Designing a helical minibinder for a bacterial Trm112 family protein

The site on this bacterial Trm112 family protein poses a problem of mixed chemistry. Leucine, isoleucine, methionine and proline side chains lie among acidic residues and loops with exposed backbone. A binder must cover the greasy patches while accommodating polar groups that would otherwise bond to water. All structures and binding outcomes here come from computational prediction, not from measurement.

The target sequence: MVSQELLDLLACPSCKGDLEYDATKDTLTCYNRHCPKCGMPVDESGTCQDSECGAQSNSFVGLCYRVEDDIPIMLIYEAEKIPLTS

The starting binder, 75 residues long: SIKEIIIELTELLQAIHAKGESIDPEKIEKAVSDYHEFLIFIRDNIKSGKWNDEVKEEAKEKGDELEEEFKELLS

The binder meets the target with two helices. The first runs past the target's Leu9, Pro13, Lys16 and Met74 to Tyr77, while the second faces its Glu5, Leu6 and the loop around Ile71. Substitutions are always in the binder. Each mutant is made from, and compared with, the best design so far, called the incumbent.

What consequence does L13F have for binding to the target? Binding is predicted to become weaker. Leu13, in the binder's first helix, rests against the target's Leu75, and phenylalanine does the same. Elsewhere, binder Ile6 gains contact with target Leu9, while binder His36 loses target Ile73. The larger ring finds no new partner and may shift the fit, so leucine stays.

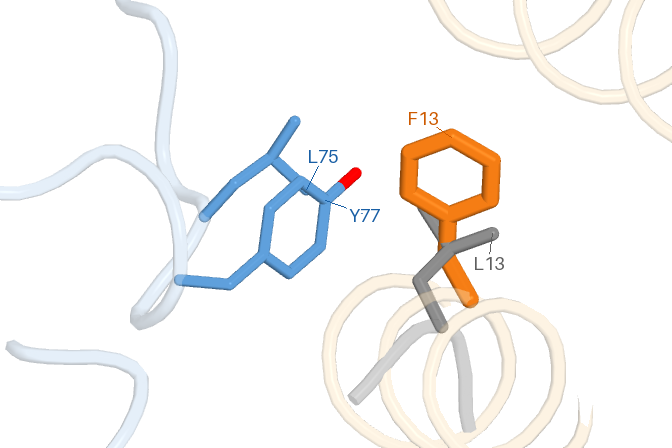
L13F beside the target's Leu75 and Tyr77, with the old side chain in gray, the new one in orange and target residues in blue. Each close-up shows one of several predicted models, with close polar atoms joined by dashes; some don't hold up in repeat predictions, and the text doesn't count them.

Is binding impaired by I46K? Yes, severely, according to the prediction. Ile46, in the second helix, lies against Glu5 and Leu6 of a target helix. With lysine, the binder cannot be placed reliably, so there are no new contacts to read. A positive charge might seem to suit Glu5, but a hydrophobic cover for Leu6 probably matters more. Isoleucine is retained.

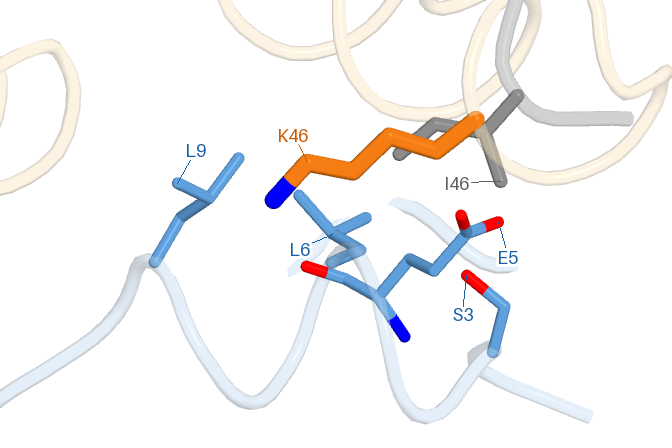
I46K laid onto the earlier design's pose, near the target's Ser3, Glu5, Leu6 and Leu9.

If the H17V mutant were made, would it lose grip on the target? No, its grip is expected to tighten. Valine contacts the target's Tyr77, as histidine did. Further along the same helix, binder Lys3 gains a hydrogen bond to the backbone of target Asp8, and binder Ile6 and Gln14 reach target Leu9 and Pro13, respectively. The compact, nonpolar side chain may let the whole helix settle closer. This mutant becomes the incumbent.

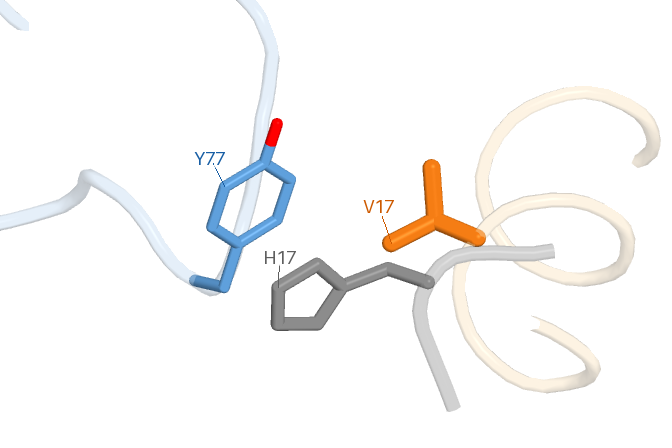
H17V next to the target's Tyr77.

What does I6K do to binding? Predicted binding becomes much weaker. The binder's Ile6 sits on the target's Leu9, and with lysine in its place no dependable arrangement of the complex emerges. Putting a charge against that leucine is likely to be costly, because lysine must give up water to fit there. The substitution is dropped.

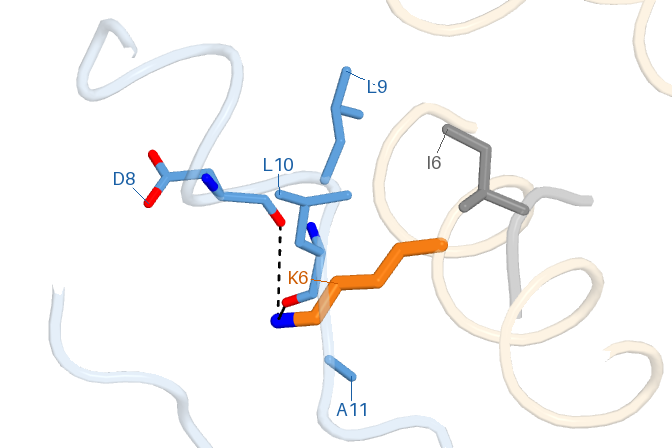
I6K among the target's Asp8, Leu9, Leu10 and Ala11.

Does E11K/R43L impair binding? Yes, the modelled loss is large. Binder Glu11 forms a salt bridge with target Lys16, while binder Arg43 hydrogen-bonds to the backbone of target Asp69 and lies along Asp70 and Ile71. The mutant has no trustworthy docked structure. Lysine would face a like charge and leucine cannot donate the hydrogen bond, so either could be responsible. Neither is kept.

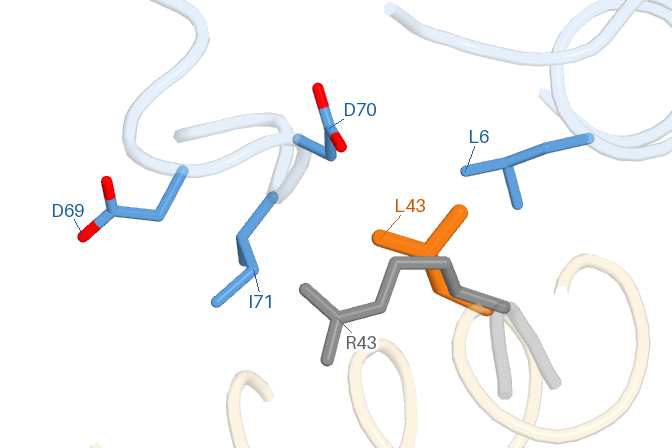
R43L near the target's Leu6, Asp69, Asp70 and Ile71.

Would the L39Y mutant lose grip on the target? Yes, its predicted grip loosens. Leu39, in the second helix, contacts the target's Ile71, and tyrosine extends to its Leu10 and Pro72 as well. Binder Tyr35 and Ile42 also gain contacts. However, the first helix loses the hydrogen bonds from Lys3 and Gln14 to the target backbone at Asp8 and Met74, along with Gln14's contact with target Pro13. Bulk under one helix seems to unseat the other, and Leu39 stays.

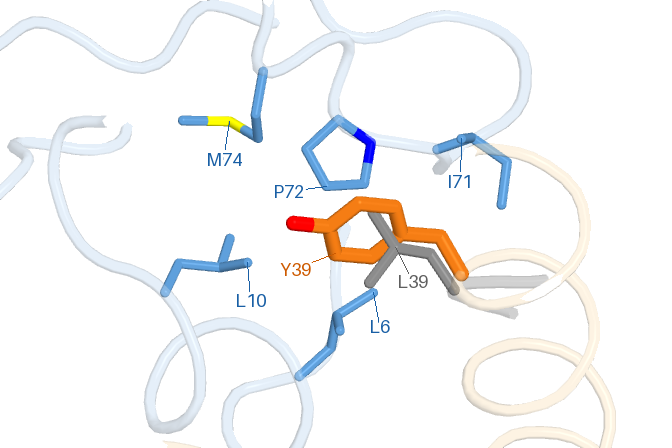
L39Y with the target's Leu6, Leu10, Ile71, Pro72 and Met74.

What consequence does Q14R/I40V have? Computed binding becomes far weaker. Binder Gln14 touches target Pro13 and Ile76 and hydrogen-bonds to the backbone of Met74 and Ile76. Arginine lies against target Met40 and Ile76 but makes neither bond. Valine at binder position 40 still touches target Ile71, while binder Lys3, Val32 and Tyr35 lose interactions. Losing the glutamine amide, which can both donate and accept hydrogen bonds, is a plausible cause, though the pairing prevents a firm assignment. The incumbent stands.

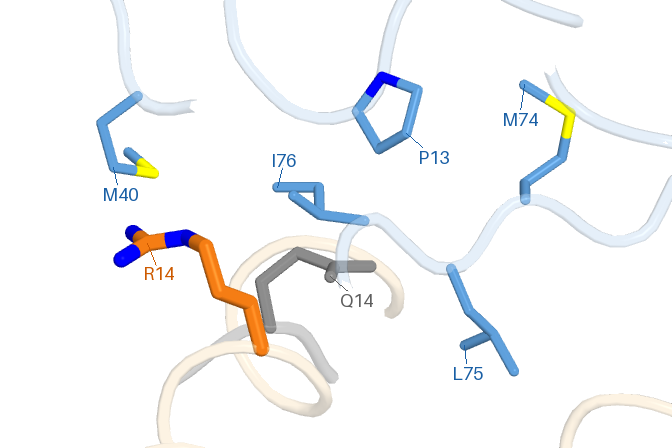
Q14R with the target's Pro13, Met40, Met74, Leu75 and Ile76.

Is binding impaired by Y35W? Yes, it is predicted to be. Tryptophan contacts the target's Met74 just as tyrosine does, but the neighboring binder residue, His36, comes away from target Ile73 and Leu75. The wider ring may hold this part of the second helix off the target's loop. Tyrosine remains.

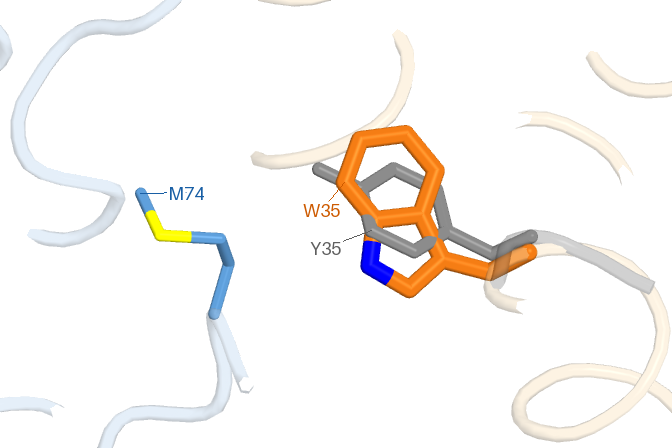
Y35W against the target's Met74.

If the L39A mutant were made, would its grip suffer? Yes, it is expected to loosen greatly. Alanine only grazes the target's Ile71, and the first helix loses the same Lys3 and Gln14 interactions as in L39Y. Since larger and smaller side chains both have this effect, leucine appears to act as a well-sized spacer that positions both helices. It is kept.

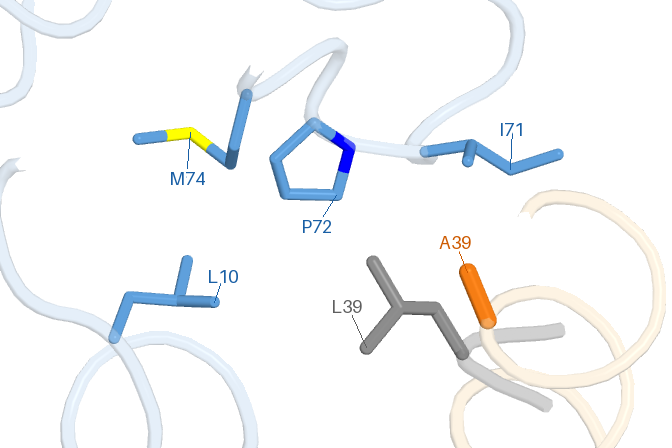
L39A near the target's Leu10, Ile71, Pro72 and Met74.

How does K3R affect binding? Binding becomes stronger in the model. Lys3, near the start of the first helix, touches the target's Leu9 and hydrogen-bonds to the backbone of Asp8. Arginine does both and also bonds to the backbone of target Leu10. Its broad guanidinium group can serve several carbonyl oxygens at once, which probably explains the gain. K3R joins H17V in the incumbent.

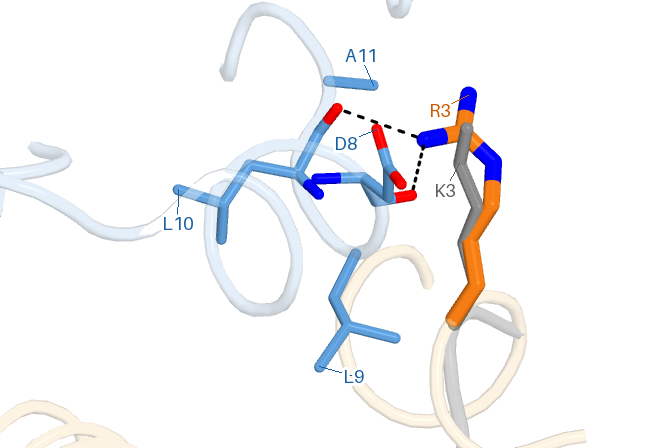
K3R beside the target's Asp8, Leu9, Leu10 and Ala11.

Does I42V/I46L impair binding? Yes, predicted binding declines. At binder position 42, valine, like isoleucine, only brushes the target's Leu6 and Leu9. Leucine at 46 keeps the contacts with target Glu5 and Leu6. Binder Arg43 trades target Asp70 for Leu6, and binder Ile2 loses target Leu9. These modest changes of shape may disturb the packing, but their effects cannot be separated. Both isoleucines stay.

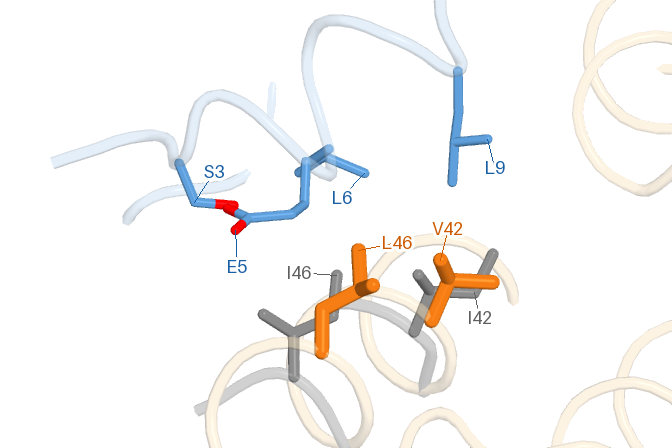
I42V/I46L facing the target's Ser3, Glu5, Leu6 and Leu9.

Would the Y35F/I40F mutant lose grip on the target? Yes, its computed grip loosens. The phenylalanines keep the partners of the residues they replace, target Met74 for position 35 and target Ile71 for position 40. One removes a hydroxyl and the other adds bulk, but the unchanged contacts do not explain the decline. Neither is carried forward.

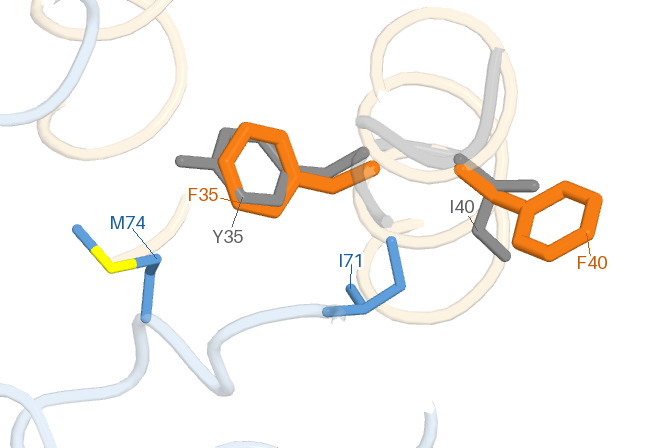
Y35F/I40F with the target's Ile71 and Met74.

What consequence does R3H have for binding? It is predicted to become much weaker. Histidine still touches the target's Leu9 and bonds to that residue's backbone, but arginine's bonds to Asp8 and Leu10 are gone. Binder Glu11 gains a packing contact with target Lys16, while binder Ile7 and Leu13 lose target Ala11 and Leu75, and Gln14 loses its bond to target Ile76. Histidine, shorter and mostly uncharged, seems to anchor this helix less well than lysine or arginine. Arg3 is retained.

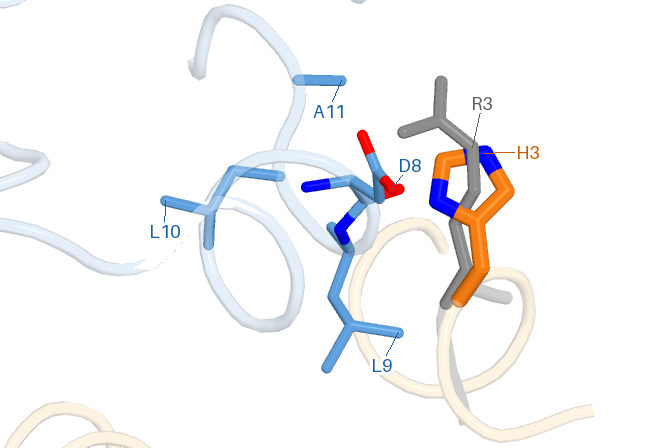
R3H beside the target's Asp8, Leu9, Leu10 and Ala11.

Is binding impaired by L39I/R43K? Yes, and heavily, in the prediction. Isoleucine at 39 loses the target's Ile71 and only skims Pro72. Lysine at 43 touches target Leu6 and Asp70 but gives up Ile71 and the hydrogen bond to Asp69. Binder Gln14 also loses its bonds to the target backbone. Polarity and charge are conserved, so side-chain shape and bonding geometry are the likely issues, with neither substitution singled out. The incumbent is unchanged.

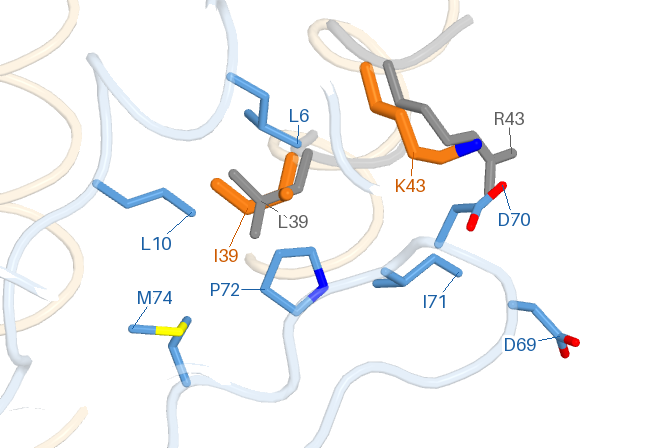
L39I/R43K among the target's Leu6, Leu10, Asp69, Asp70, Ile71, Pro72 and Met74.

If the I6T mutant were made, would it lose grip? Yes, a much looser grip is expected. Binder Ile6 sits against the target's Leu9, whereas the smaller, more polar threonine makes only glancing contact with Leu9 and Leu10. Together with I6K, this suggests that the position needs a substantial nonpolar side chain. Isoleucine stays.

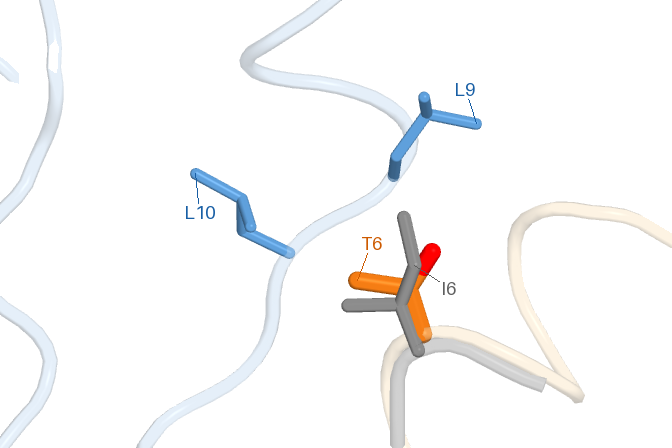
I6T near the target's Leu9 and Leu10.

What does I2L/H36R do to binding? Predicted binding becomes stronger. Leucine at binder position 2 keeps the contact with target Leu9. His36 lies against target Ile73 and Leu75 and bonds to the backbone of Met74. Arginine instead forms a salt bridge with target Asp69, bonds to the backbone of Glu68 and touches Ile71. Binder Trp51 also meets target Glu5. A long cationic side chain suits this acidic loop, although the gain belongs to the pair. Both substitutions enter the incumbent.

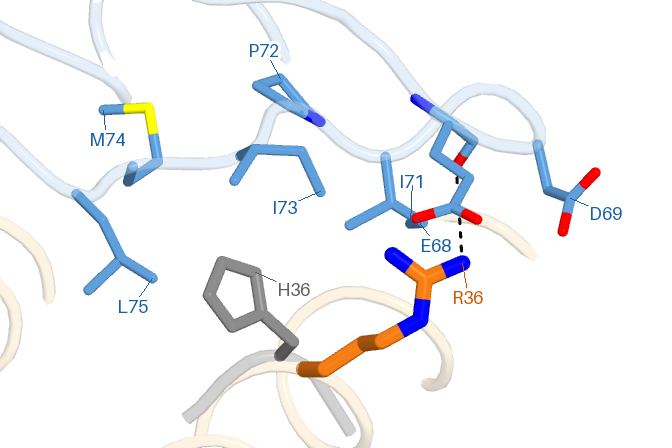
H36R along the target's Glu68, Asp69 and Ile71 through Leu75.

The best design overall carries I2L/K3R/H17V/H36R. It is predicted to bind far better than the starting binder, and its interface is modelled with confidence.

Its sequence: SLREIIIELTELLQAIVAKGESIDPEKIEKAVSDYREFLIFIRDNIKSGKWNDEVKEEAKEKGDELEEEFKELLS

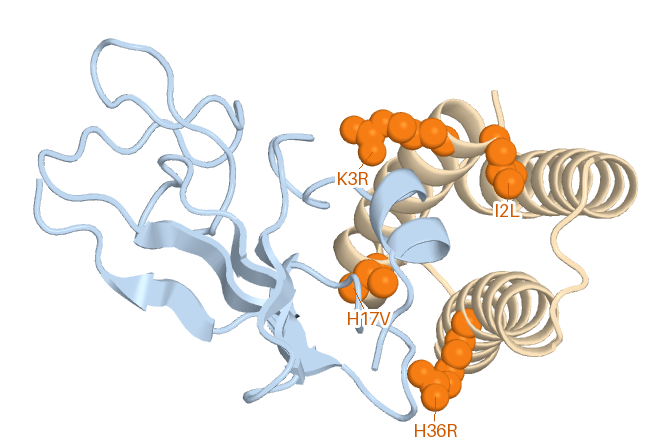
The whole final complex, with the target in pale blue, the binder in pale orange and side chains that differ from the start as orange spheres.

The predictions favor a binder with closely fitted aliphatic side chains on the target's hydrophobic patches: Ile6 on target Leu9, Leu39 on target Ile71 and Ile46 on target Leu6. Binder Leu13 against target Leu75, a compact Val17 against target Tyr77 and Tyr35 against target Met74 extend that surface.

They also favor polar side chains that reach the target's backbone, notably binder Arg3 for Asp8 and Leu10, and binder Gln14 for Met74 and Ile76. The best design offers Arg36, Arg43 and Lys47 to the target's acidic loop from Glu68 to Asp70, and Glu11 to the target's Lys16. The evidence for positions 11, 14, 36 and 43 comes from paired substitutions, and Lys47 is untested.

The changes to avoid, by these predictions, are lysine at binder positions 6 and 46, smaller side chains at 6 and 39, histidine at 3, and larger aromatic groups at 13, 35 and 39. Extra contacts at one position appear to be a poor trade when they cost hydrogen bonds to the target's backbone elsewhere.